The target is dTTP/UTP pyrophosphatase from Thermodesulfobacteriales.

Target sequence: MRPGDHRDRPCLFRNLVPLVLASASPRRRELLSLLGLEFEVFPAEIEETISPGKPPEEIVKELAHRKALTVARRFPEAAIIAADTLVVKGKYLLGKPKDLEEARQMLTSLSRAWHQVLTGVCIIYKKKESIFFTETKVKFRELSPEEIEAYLATGEPLDKAGAYAIQGLASAFVEKVEGSVTGVVGLPLSETVEVLLKLNLITPVKD

Starting minibinder sequence: MEVRYSEEEDEDNYIYFFFYYYDDDGNKRPHMFYVVRYSDDDDKEEVRERLLRKGRRKAEKYLRENQ

None of these binders has been made or assayed; all structures and binding effects are predictions.

The edit under evaluation is V36Y, and the variant is predicted to bind more loosely than the running best, here the starting design. Binder Val36, on strand 3, only grazes target Glu47. With tyrosine, no reliable binding arrangement emerges, perhaps because the ring is too bulky for this position.

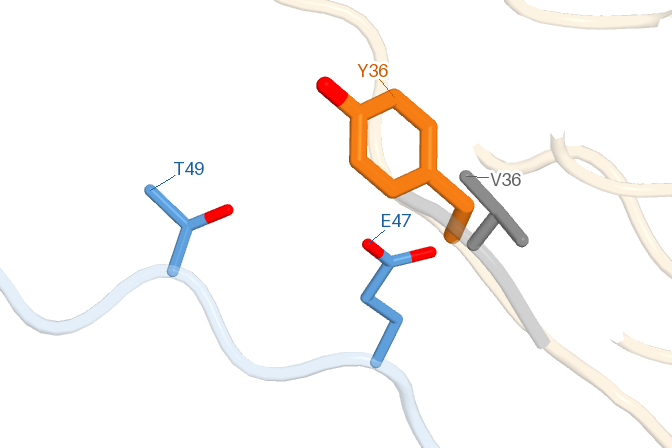
V36Y near target Glu47 and Thr49, with the old side chain gray, the new one orange and target residues blue. Throughout, dashed lines are the polar contacts of just the one model drawn; some don't hold up in repeat predictions, and the text doesn't count them.

Consider V36P. Relative to the running best, predicted affinity is sharply lowered. The light contact with target Glu47 gives way to an uncertain complex. Proline lacks an amide hydrogen and restricts the backbone, so it probably distorts strand 3.

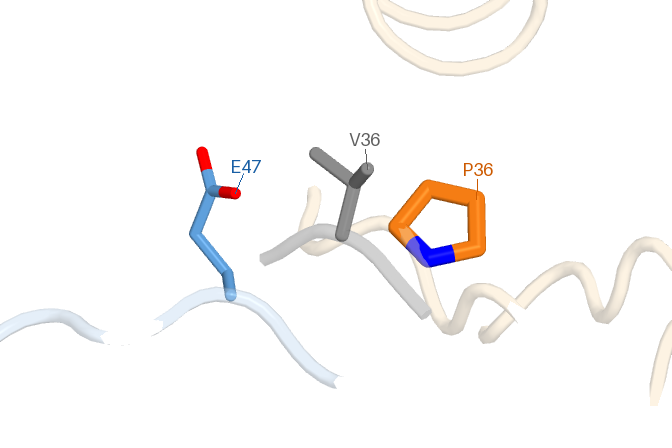
V36P beside target Glu47.

Once M32L is made, the modelled interaction is severely undermined. Binder Met32, on strand 3, rests against target Pro43 and Glu45, whereas the leucine variant cannot be placed with confidence. A branched side chain may fit poorly where flexible methionine can adapt.

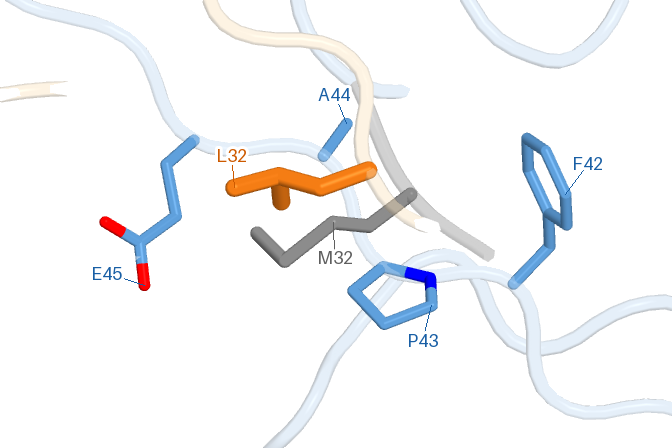
M32L with target Phe42, Pro43, Ala44 and Glu45.

It is V36I/Y62M that is evaluated next, and the result is a tighter predicted binder than the running best. Binder Ile36 brushes target Glu47 as valine does. On the binder helix, Tyr62 lies against target Ala24 and Pro43, and methionine keeps only the former contact. Elsewhere, binder Phe18 and Phe33 reach target Arg74, and binder Arg37 gains a backbone hydrogen bond with target Thr49, while binder Tyr14 and Tyr34 lose hydrogen bonds to target Glu48 and Glu47, respectively. Neither edit can be credited alone, and both are carried forward.

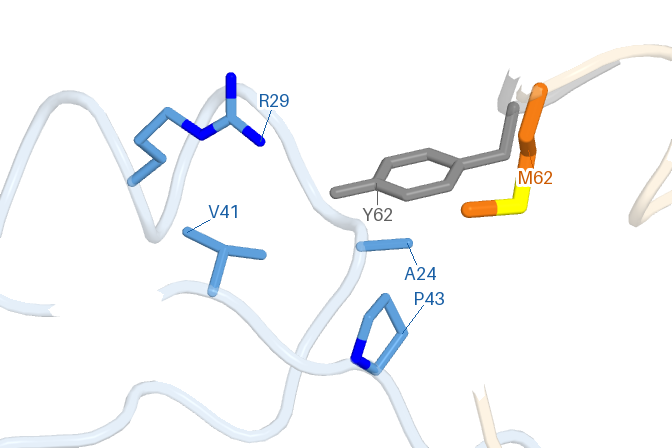
Y62M with target Ala24, Arg29, Val41 and Pro43.

Consider L51V. Computed affinity falls far below that of the running best. Binder Leu51, in the helix, only skims target Glu47 and Thr49, yet the variant has no dependable docked position. Such marginal contacts hardly explain the loss; β-branched valine may instead destabilize the helix.

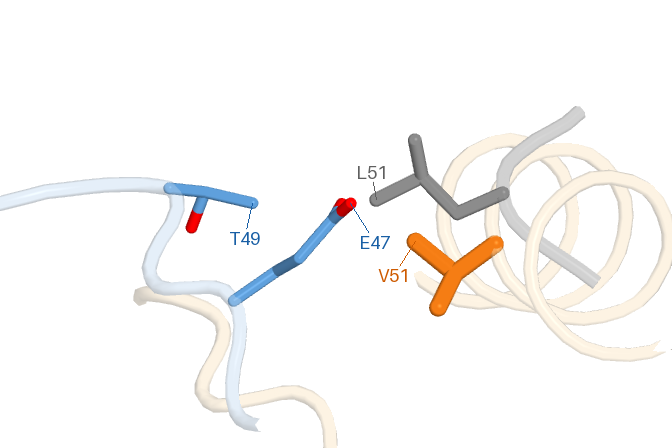
L51V near target Glu47 and Thr49.

Once V35N/K54Y is introduced, the predicted interaction is greatly weakened. Binder Val35, on strand 3, pairs its backbone with target Glu45 and Glu47 and packs against target Ile46, while Lys54 of the binder helix forms a salt bridge with target Glu47. The variant yields no trustworthy complex. Losing the nonpolar side chain, the positive charge or both could be responsible.

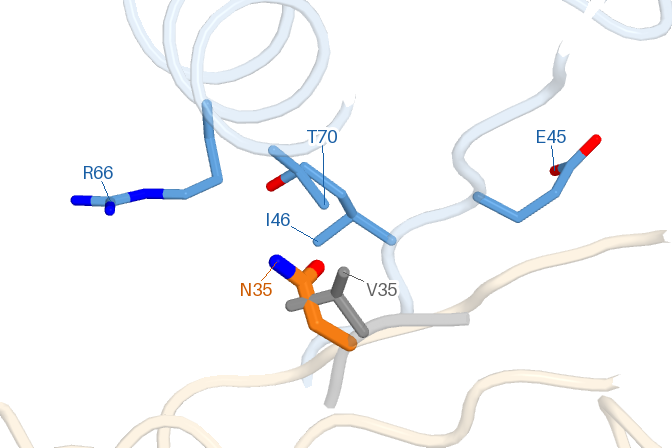
V35N, laid onto the earlier design's pose, with target Glu45, Ile46, Arg66 and Thr70.

The edit being evaluated is I36Y, and the variant is expected to bind far more loosely than the running best. Binder Ile36 has only glancing contact with target Glu47, and tyrosine again leaves the binding mode unresolved. The position appears to suit compact, β-branched residues, which favor strands.

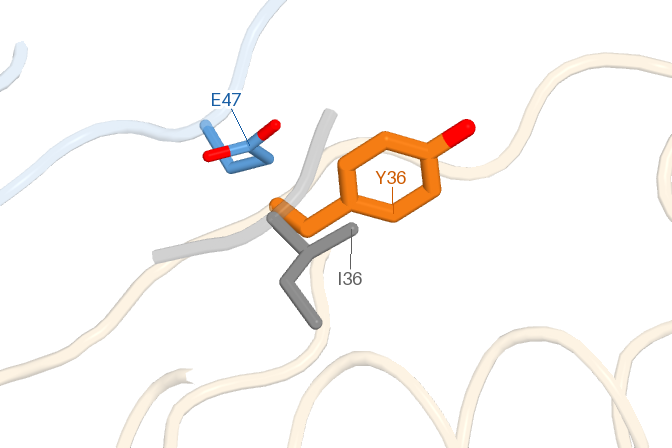
I36Y beside target Glu47.

Consider F33A. Relative to the running best, predicted affinity is raised. Binder Phe33, on strand 3, touches target Phe42, Ala44, Thr70, Val71 and Arg74. Alanine retains target Phe42 and Ala44, along with the backbone hydrogen bonds to target Pro43 and Glu45. Salt bridges form from binder Glu8 to target Arg74 and from binder Asp10 to target Arg66, and binder Phe18 meets target Thr70, although binder Pro30 leaves target Arg74 and hydrogen bonds to target Thr49 disappear. Removing the ring may let the sheet settle more favorably against the target helix. The edit is carried forward.

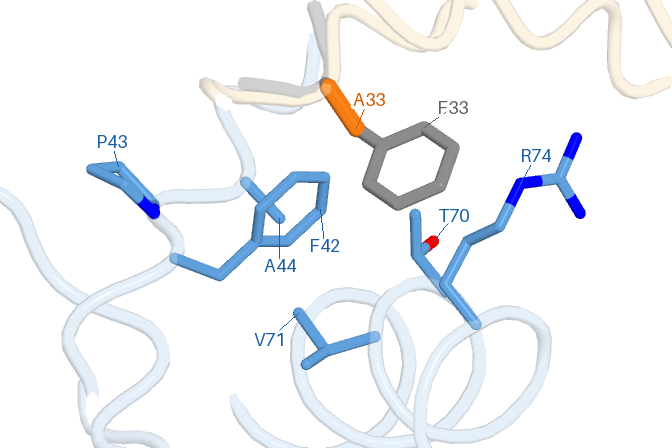
F33A with target Phe42, Pro43, Ala44, Thr70, Val71 and Arg74.

Once H31L is made, the modelled interaction stays about as strong as in the running best. Binder His31, on strand 3, grazes target Phe42 and Pro43; leucine does likewise and also brushes target Val41. Neither side chain seems to contribute much, and histidine stays.

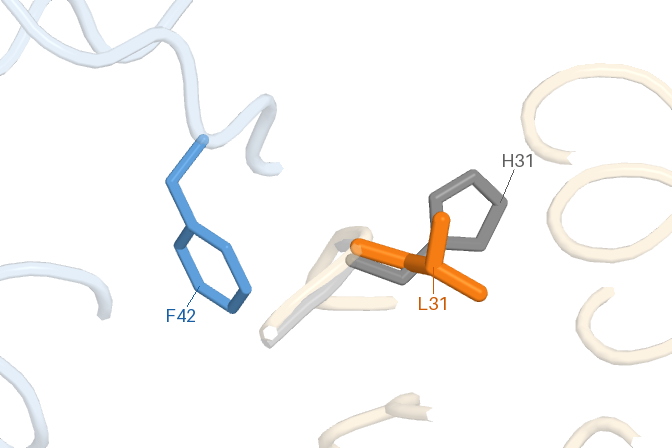
H31L beside target Phe42.

It is E8R that is evaluated here, and the result is a much looser predicted binder than the running best. Binder Glu8, on strand 1, forms salt bridges with target Arg73 and Arg74. Arginine holds no stable contact, and both the bridge from binder Asp10 to target Arg66 and the packing of binder Phe18 against target Arg73 vanish. Repulsion from this basic helix is the likely cause.

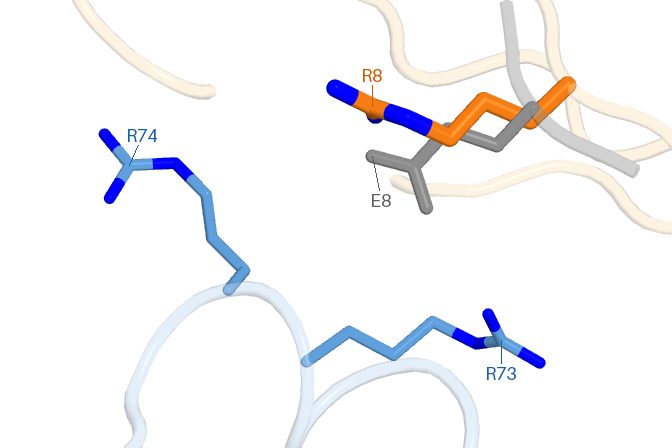
E8R with target Arg73 and Arg74.

Consider R37E. Computed affinity is neither appreciably raised nor lowered. In the running best, binder Arg37 on strand 3 has no persistent target contact. Glutamate pairs its backbone with target Glu47, hydrogen-bonds to the backbone of target Thr49 and lies against target Glu48, whose like charge may cancel these gains. Arginine is retained.

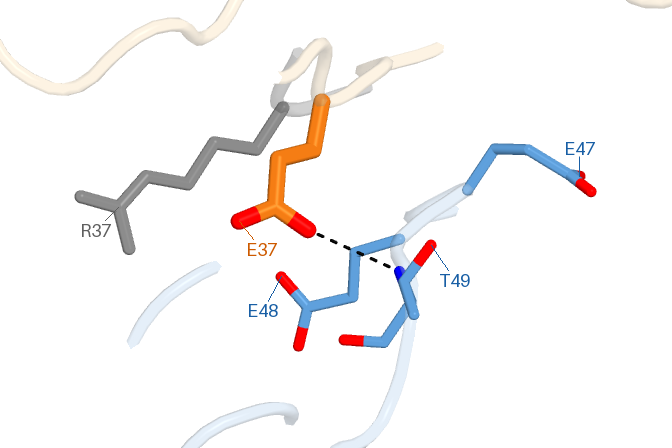
R37E with target Glu47, Glu48 and Thr49.

Once L51A is made, the predicted interaction is strengthened. Neither leucine nor alanine at this binder position now touches the target consistently, and binder Met32 loses its packing against target Glu45, so contacts do not explain the gain. Alanine favors helices more than leucine, and valine much less, which would fit both substitutions here. This variant becomes the running best.

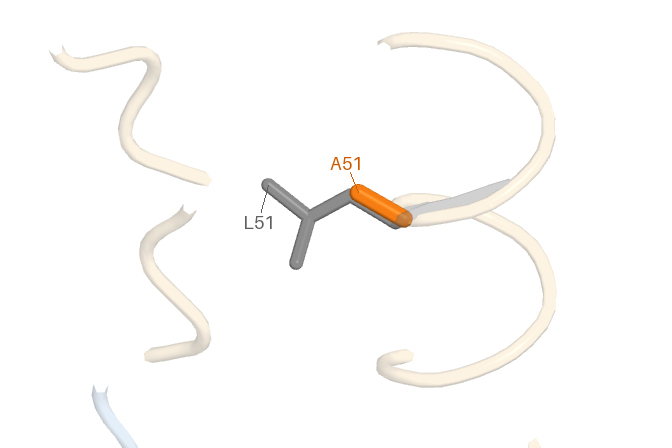
L51A, with no target residue near enough to be drawn.

The pair under evaluation is Y16D/I36H, and the variant is predicted to bind more loosely than the running best. Binder Tyr16, on strand 2, hydrogen-bonds to target Arg66 and lies against target Thr70 and Arg73. Aspartate touches and hydrogen-bonds to that threonine and forms a salt bridge with target Arg73. Binder Ile36, by now packed against target Glu47, gives way to a histidine that scarcely reaches it. Binder Tyr14 and Phe18 lose contact with target Glu48 and Arg73, respectively, while binder Met32 and Lys58 pick up target Glu45. Lost packing may outweigh the new polar contacts, but either edit could be responsible.

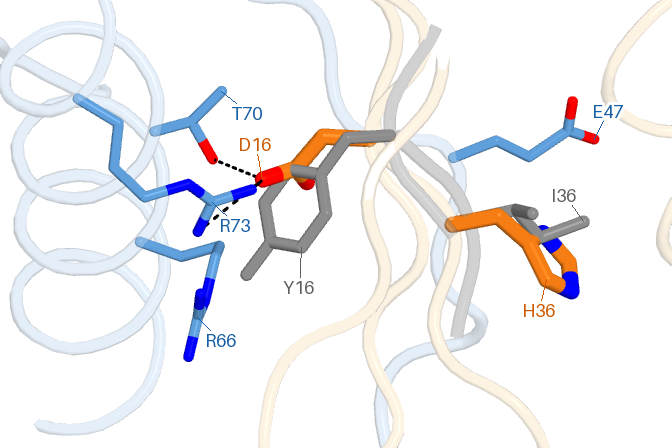
Y16D/I36H with target Glu47, Arg66, Thr70 and Arg73.

Consider V35Y. Relative to the running best, expected affinity is greatly lowered. Binder Val35 sits against target Ile46 and Thr70. Tyrosine additionally touches target Ala44, Glu45 and Arg66, but binder positions 35 and 37 both lose their backbone hydrogen bonds with target Glu47, and binder Tyr14 parts from target Glu48. The ring probably wedges the paired strands apart, at a cost that new salt bridges elsewhere do not repay.

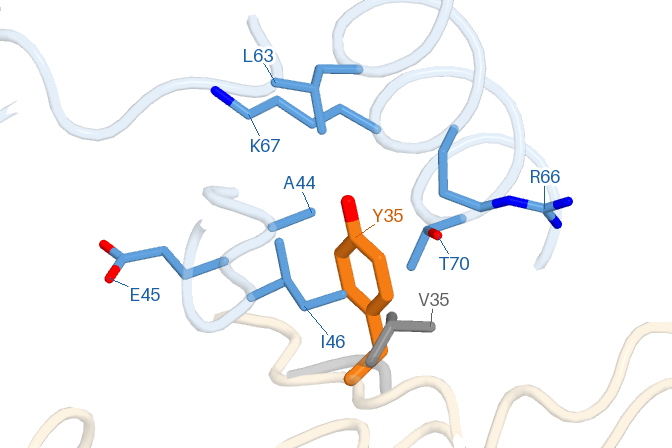
V35Y among target Ala44, Glu45, Ile46, Leu63, Arg66, Lys67 and Thr70.

Once M62Y restores the starting residue, the modelled interaction is essentially preserved. Both side chains rest on target Pro43, and binder Lys58 gains a salt bridge with target Glu45. This hints that V36I matters more in the V36I/Y62M pair, although the surrounding sequence now differs. Methionine stays.

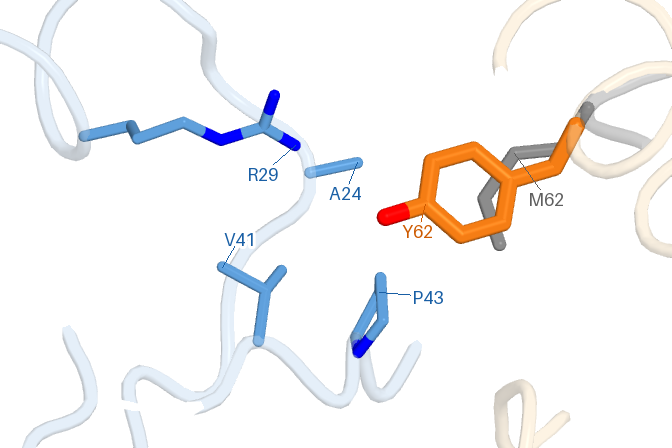
M62Y with target Ala24, Arg29, Val41 and Pro43.

It is Y16D alone that is evaluated, and the result is a looser predicted binder than the running best. Aspartate forms salt bridges with target Arg66 and Arg73 and hydrogen-bonds to target Thr70. However, the ring's packing against target Arg73 is gone, as is the backbone bond from binder Arg37 to target Glu47. Aromatic coverage seems more valuable here than complementary charge, so Y16D could suffice to explain the Y16D/I36H result.

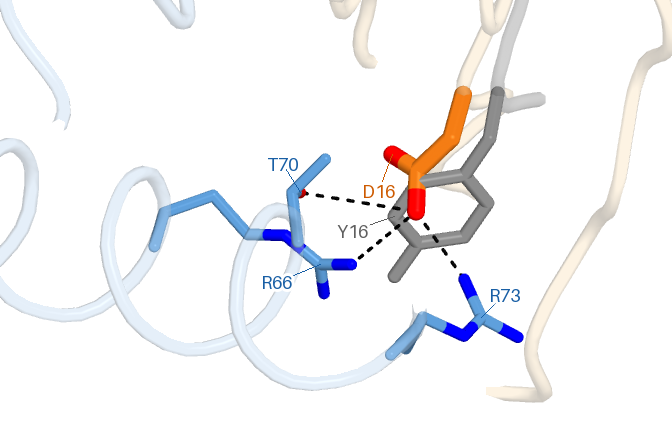
Y16D with target Arg66, Thr70 and Arg73.

The best design overall carries F33A/V36I/L51A/Y62M. Its interface is modelled with confidence, and it is predicted to bind far more tightly than the start.

Final sequence: MEVRYSEEEDEDNYIYFFFYYYDDDGNKRPHMAYVIRYSDDDDKEEVRERALRKGRRKAEKMLRENQ

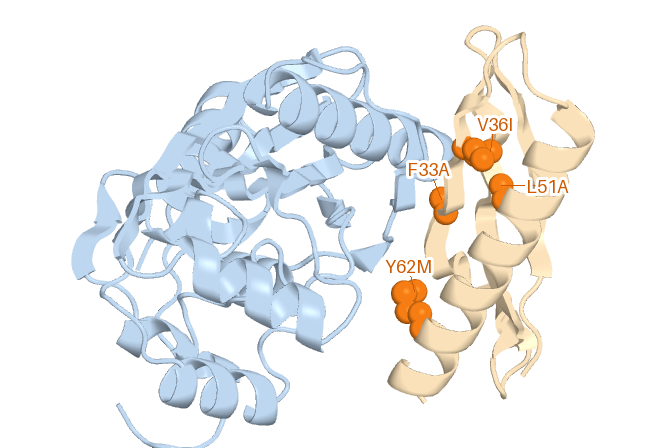
The final complex, with the target pale blue, the binder pale orange and side chains that differ from the start as orange spheres.

The predictions favor a binder whose strand 3 pairs, through the backbone of positions 33, 35 and 37, with target Pro43, Glu45 and Glu47. Along this binder strand they prefer flexible methionine at 32, small alanine at 33, compact valine at 35 and a β-branched residue at 36, while positions 31 and 37 tolerate the substitutions tried. Against the target helix bearing Arg66, Thr70, Arg73 and Arg74, they favor an acid at binder position 8 and tyrosine at 16, accompanied by binder Asp10, Tyr14 and Phe18. In the binder helix, Arg50 and Lys54 complement target Glu47, alanine is preferred at 51, and 62 accepts methionine or tyrosine.

In the binder, the predictions disfavor leucine at 32, tyrosine at 35 or 36, proline at 36, valine at 51, positive charge at 8 and aspartate at 16. Added contacts do not by themselves improve predicted binding, particularly when they come at the expense of strand pairing.